# Mutational analysis of a nanobody designed against FliJ

The target is the bacterial flagellar protein FliJ.

Target sequence: MAGDLSVLIRLHKHELDEKQKELKELYDRMEQLEEKQQQLQEAMEREKRAVEESGDDVHFTYAGFRRKADLERAALAKDMQKLEEKIFKTRDEMLDIFGEMKRYDIAQELRLRLEADERRLAETKSLDEIALETFRRNAE

Starting nanobody (VHH), numbered sequentially along the chain: EVQLVESGGGLVQAGGSLGLSCSASGLISSFYWTGWYRQAPGKQREFVARIFFRGKLYYADTVKGRFTISRDNAKNTVYLQMNSLKPEDTAVYYCSSKKSVNTQYWGQGTLVTVSS

A model of the two together, with the target as the first chain:
């Protein structure tokens, strides 16, 4: 049981490390999507200013551009939502693993403390036995 | 809920420099990004700069080379260093953070006035 507990702790730590790597990759992907969303917004603002400077005759063309941009923005938002669901799920899995690992750590710490107490008690008895034997020999 | 508080605004001469700070009540290192927007009188709010979760920086074209965004995770604070200021930079500057896809927080703003 004692050796198995140490193995379980190490296995959970490895699993946690793999989930942390996975989570970092998901956050990197979210950053890419956020950057695309900002670039799209800036493109929409540039086009709006260009239309305003050119006068009324180009308003029809801007409406088509805006409709297409709005659809792309909605698609990005949907992709970001799906990615966030994966991020939350991975975070929840990591918390579960961490909680299990902490329970094993606490159980192992208690076990090691009890074993240390038993060793101290056995060591004291052994020292008492040596002292009694030494005393007995010196009395002879 | 996250609270964002900006500071450092004021009056500065054209060509001068000014540093803004944004203090947050939540861990800014866990947000997708934290950044700055500004709104001049009579105009729509516009993006200025942001720092992403893993540290990548992004700037509006109008401020590139003049403004620098940075983050101090220990102080839970994001900074905007503004150099070579122009009268066109006059605006209320807002700190903003995106905690989740549907959750974005805003500060109350700090006024920056650049006189010619």

All structures and effects on binding come from computational prediction, and none has been measured.

Trial 1. In the presence of W33K and Y58H, predicted binding falls far below that of the starting design. Originally, binder Trp33 in CDR1 hydrogen-bonds to target Glu34, while binder Tyr58 in CDR2 rests against target Gln38 and hydrogen-bonds to Glu42. The variant cannot be placed reliably, so its contacts are unknown, and either mutation may be responsible.

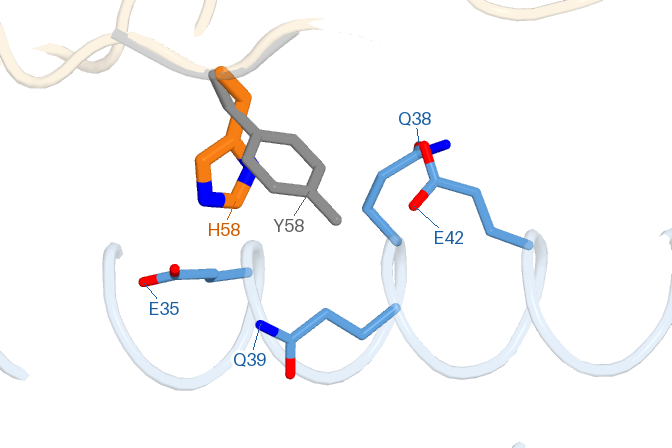
Y58H overlaid on the earlier pose, with the old side chain in gray, the new one in orange and target Glu35, Gln38, Gln39 and Glu42 in blue. Here and below, any dashes link polar atoms that lie close in one sampled model; the text goes by what most predictions agree on, which may be fewer bonds.

Trial 2. Owing to Y32N and F53K, the complex is predicted to weaken greatly. In the starting design, binder Tyr32 in CDR1 spans target Tyr27, Met30 and Glu84, hydrogen-bonding to the last, and binder Phe53 in CDR2 also meets target Tyr27. No dependable binding mode emerges, possibly because polar replacements cover this partly hydrophobic patch poorly.

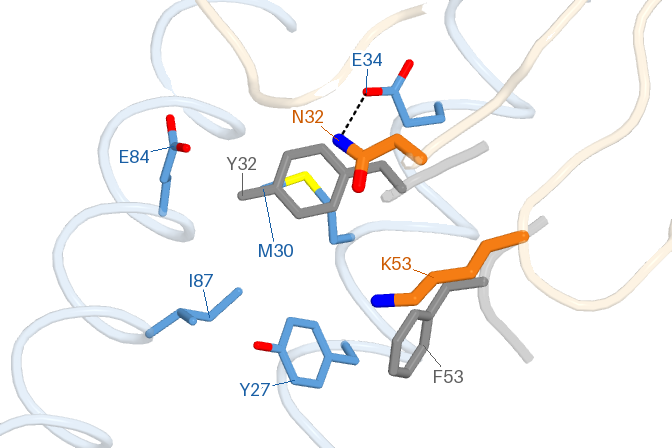
Y32N and F53K with target Tyr27, Met30 and Glu84.

Trial 3. For Y32M with Y58V, the prediction is a large regression from the running best, still the starting design. Neither replacement has the ring or the hydroxyl that the binder's tyrosines present to target Glu84 and Glu42, respectively. These losses may matter, but the variant's placement is too uncertain to tell.

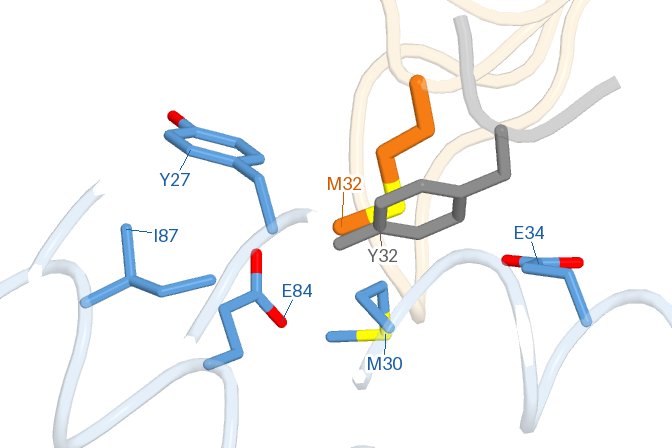
Y32M with target Tyr27, Met30 and Glu84.

Trial 4. The binder is altered by Y32N and F52L, and its modelled grip is thereby much loosened. Besides the change at Tyr32, it loses the CDR2 ring of Phe52, which lies across target Glu31, Glu34 and Glu35. A broad ring plausibly suits the methylene groups of these glutamates, although no credible complex is available to show what leucine does instead.

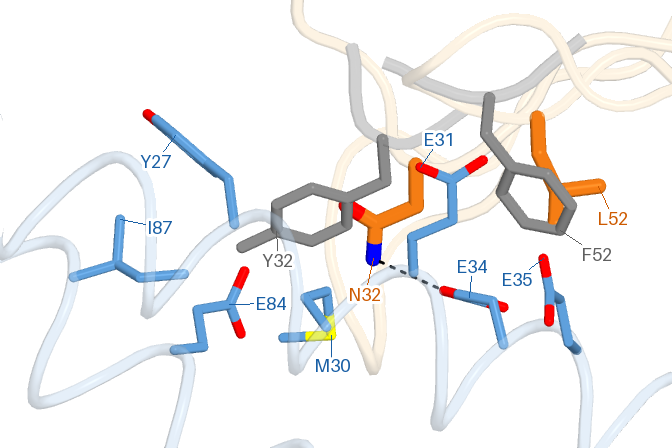
Y32N and F52L with target Tyr27, Met30, Glu31, Glu34, Glu35 and Glu84.

Trial 5. With R50G and V101E, binding is expected to be far looser than in the running best. Binder Arg50 in CDR2 hydrogen-bonds to target Gln38, and binder Val101 in CDR3 sits against target Met80 and Glu84, bonding to the latter through the backbone. The variant finds no clear position. Glycine removes the bonding side chain, and the new glutamate may be repelled by target Glu84.

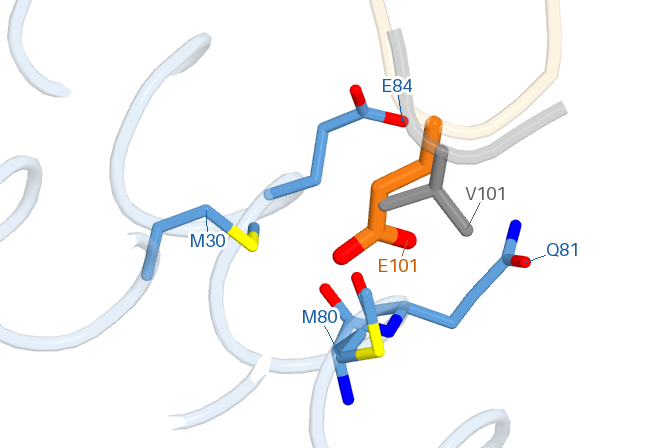
V101E overlaid on the earlier pose, with target Met80, Gln81 and Glu84.

Trial 6. The pair Y58K and Q104E is predicted to benefit binding relative to the running best. Binder residue 58 leaves target Gln38 and Glu42 to lie against Glu35, where a positive charge may be welcome, although no salt bridge appears. Binder Arg54 gains contact with target Tyr27, while binder Arg50 loses its packing against target Gln38. Binder residue 104 has no persistent contact before or after, so contacts cannot explain any contribution it makes. Both mutations are carried forward.

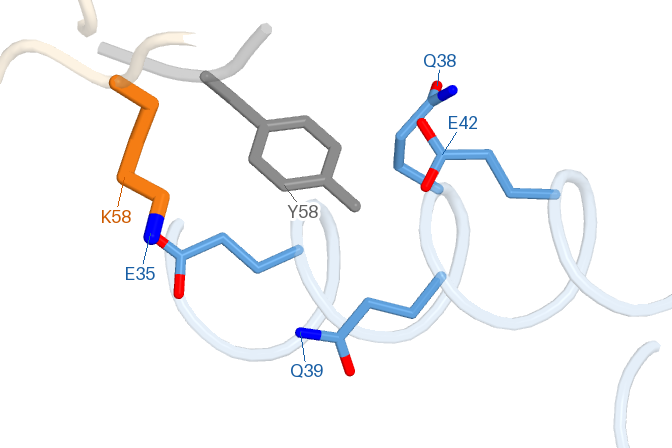
Y58K with target Glu35, Gln38, Gln39 and Glu42.

Trial 7. In the presence of Y32A and R54T, computed binding appears sharply diminished against the new running best. Binder Arg54 in CDR2 runs along target Lys24, Tyr27 and Asp28, forming a salt bridge with Asp28 despite the lysine's like charge. Threonine cannot supply that bridge, and alanine removes most of binder Tyr32. The resulting arrangement is unresolved.

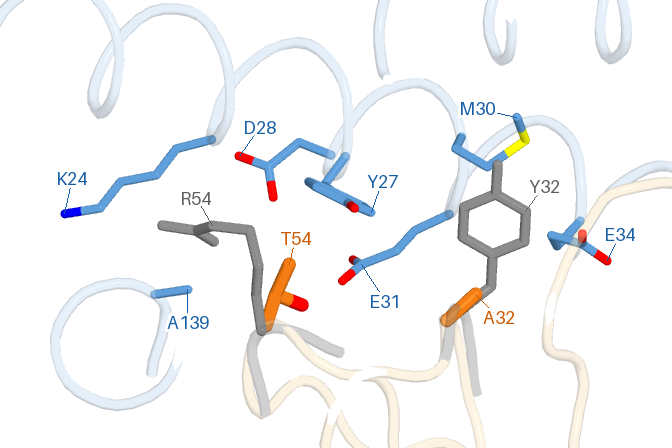
Y32A and R54T overlaid on the earlier pose, with target Lys24, Tyr27, Asp28 and Met30.

Trial 8. Owing to K56L and V101A, the modelled complex weakens severely. Binder Lys56 in CDR2 ordinarily touches target Glu31 and forms a salt bridge with Glu35. Leucine lacks that charge, and alanine offers target Met80 less nonpolar surface than valine. Either loss could explain why the variant has no well-defined placement.

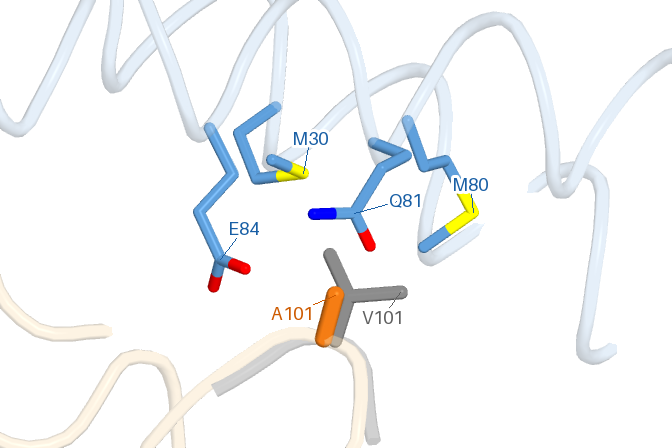
V101A overlaid on the earlier pose, with target Met30, Met80 and Glu84.

Trial 9. For F53P with R54G, the prediction is a regression from the running best. Binder Pro53 still reaches target Tyr27, and binder Val101 gains contact with target Met30, but binder Gly54 keeps none of the arginine's interactions. The missing salt bridge to target Asp28 is a plausible cause, though proline and glycine could also change the loop's flexibility.

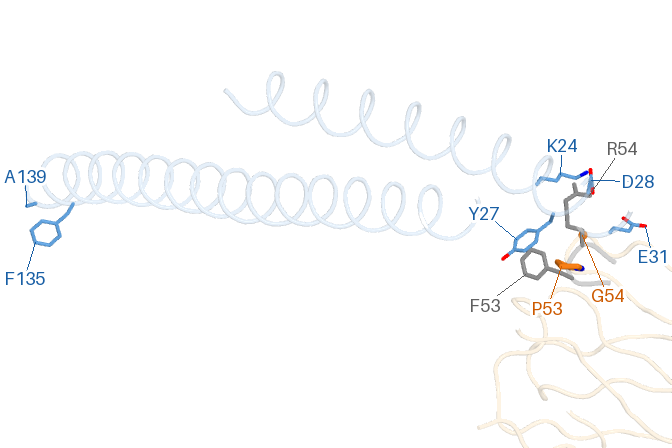
F53P and R54G with target Lys24, Tyr27, Asp28 and Glu31.

Trial 10. The binder is altered by F52H and K56R, and its predicted hold is thereby greatly loosened. Both original side chains lie against target Glu31 and Glu35, whereas the new ones cannot be located with confidence. Keeping a positive charge at binder position 56 is not enough in this pair: the smaller, more polar histidine or the bulkier arginine may fit poorly.

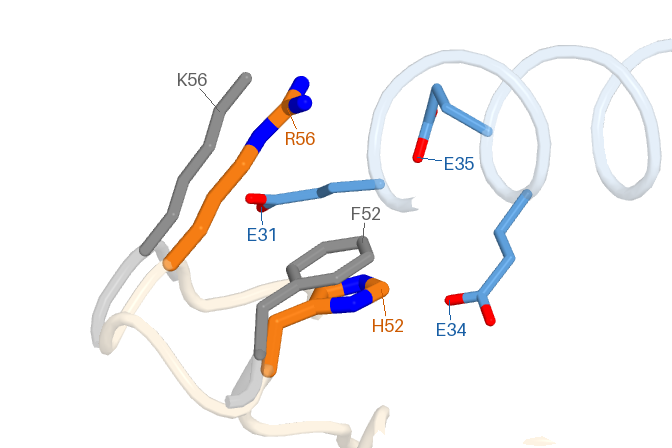
F52H and K56R with target Glu31, Glu34 and Glu35.

Trial 11. With Y32L and S100D, binding is expected to be much looser than in the running best. Leucine cannot reproduce the hydrogen bond from binder Tyr32 to target Glu84. Binder Ser100 only grazes that glutamate, but an aspartate there could repel it. Both explanations are tentative, since the variant yields no trustworthy geometry.

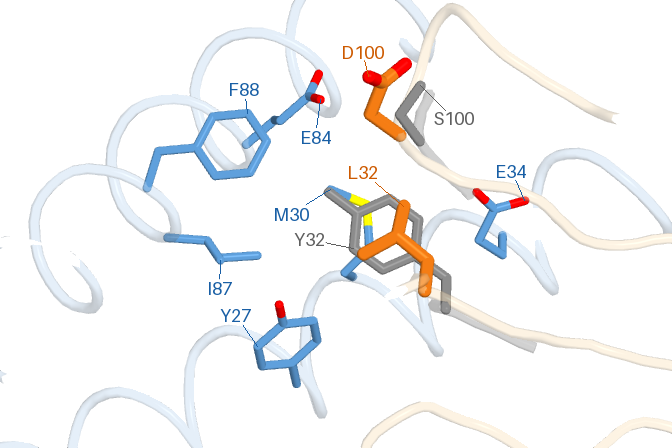
Y32L and S100D with target Tyr27, Met30, Glu84 and Phe88.

Trial 12. The pair F53I and K58F is predicted to be highly beneficial relative to the running best. Binder Ile53 preserves the contact with target Tyr27, while binder Phe58 exchanges target Glu35 for Gln38 and Gln39, whose flat amides may suit a ring. Elsewhere, binder Arg54 gains packing and a backbone hydrogen bond with target Glu31, binder Tyr32 trades target Tyr27 for Glu34, and binder Tyr37 loses a hydrogen bond to target Gln38. This suggests a better-seated CDR2, though neither mutation can be credited alone. Both are carried forward.

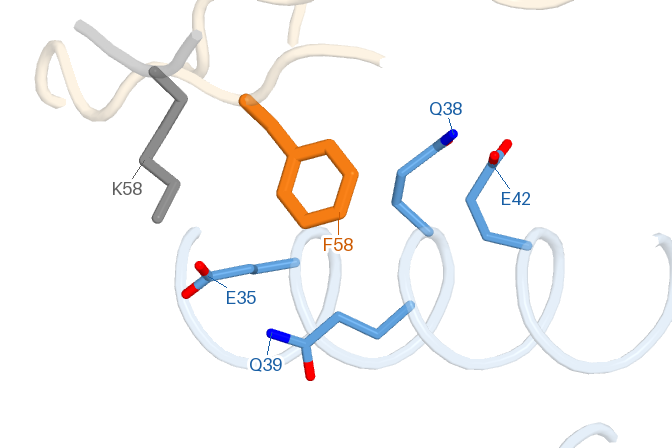
K58F with target Glu35, Gln38, Gln39 and Glu42.

Trial 13. In the presence of R54K and K98R, predicted binding appears diminished against the updated running best. In the binder's CDR3, Arg98 retains the lysine's salt bridge to target Glu34 and hydrogen bond to Gln37. Binder Lys54 keeps its contact with target Tyr27 and the backbone bond to Glu31, but loses its other packing and the Asp28 salt bridge. The contacts thus point to position 54, where arginine's reach may matter beyond its charge.

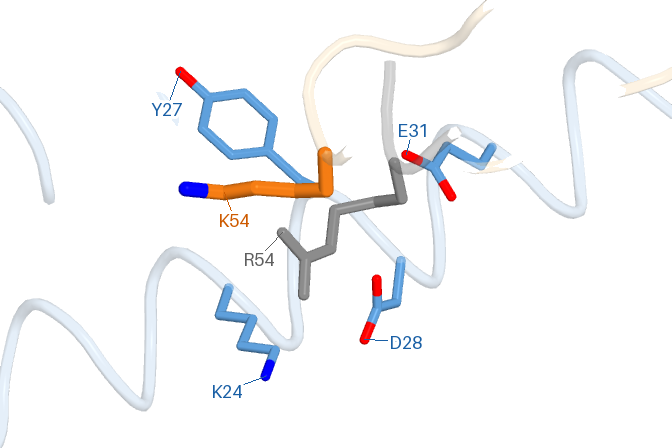
R54K with target Lys24, Tyr27, Asp28 and Glu31.

Trial 14. Owing to F52L and R54Y, the complex is computed to weaken drastically. Binder Leu52 retains target Glu31 but no longer reaches Glu34 or Glu35, and binder Tyr54 touches only target Lys24 and Tyr27. Backbone hydrogen bonds from binder residues 54, 55 and 56 to target Glu31 disappear, and binder Tyr32 returns from target Glu34 to Tyr27. The pair seems to unseat CDR2 from the acidic surface.

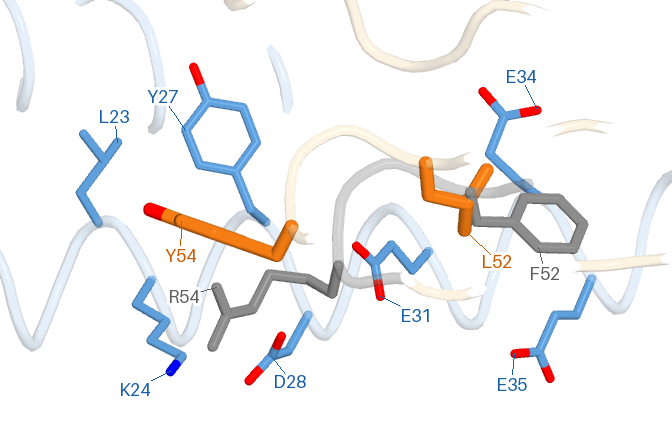
F52L and R54Y with target Lys24, Tyr27, Asp28, Glu31, Glu34 and Glu35.

Trial 15. For F52T with K56Y, the prediction is a steep regression from the running best. Threonine is probably too small to cover target Glu31, Glu34 and Glu35 as binder Phe52 does, and tyrosine cannot replace the salt bridge from binder Lys56 to target Glu35. The variant's own contacts remain undetermined.

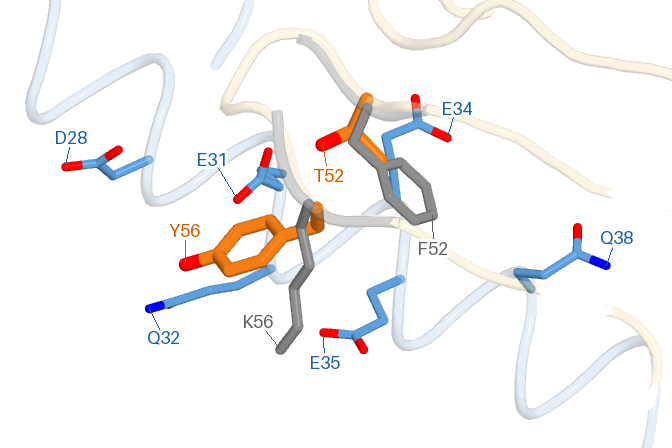
F52T and K56Y overlaid on the earlier pose, with target Glu31, Glu34 and Glu35.

The best design overall comes from trial 12. It differs from the start by F53I, Y58F and Q104E, and has far better predicted binding and a confidently modelled interface.

Final sequence: EVQLVESGGGLVQAGGSLGLSCSASGLISSFYWTGWYRQAPGKQREFVARIFIRGKLFYADTVKGRFTISRDNAKNTVYLQMNSLKPEDTAVYYCSSKKSVNTEYWGQGTLVTVSS

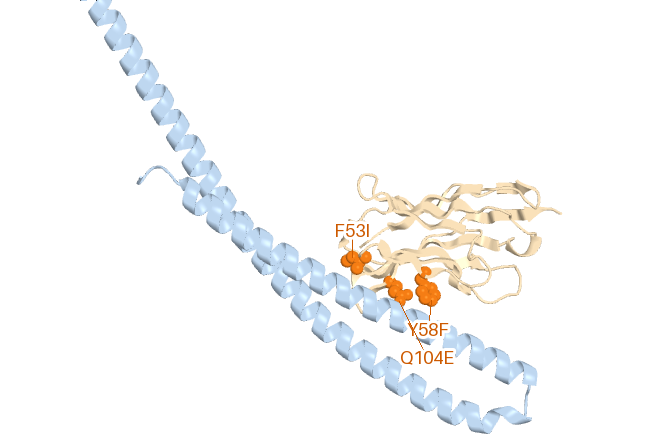
The final complex, with the target in pale blue, the binder in pale orange and the side chains from F53I, Y58F and Q104E as orange spheres.

The predictions favor a binder that meets this acidic, helical surface with aromatic packing and well-placed positive charges. Binder Arg54, Lys56 and Lys98 pair with target Asp28, Glu35 and Glu34, respectively, while the CDR2 backbone bonds to target Glu31. Binder Tyr32 and Trp33 supply rings that also hydrogen-bond to target Glu84 and Glu34, and binder Phe52 covers the central glutamates. Binder Val101 adds nonpolar contact with target Met80, and binder Arg50 bonds to target Gln38. Binder positions 53 and 58 allow more variation, with isoleucine and phenylalanine the best combination tried.

The predictions disfavor variants that remove the ring at binder position 32, shrink Phe52, replace Arg54 or Lys56 even with another basic residue, or put acidic side chains at binder positions 100 or 101 near target Glu84. Because every trial pairs two mutations, these preferences at individual positions remain inferences.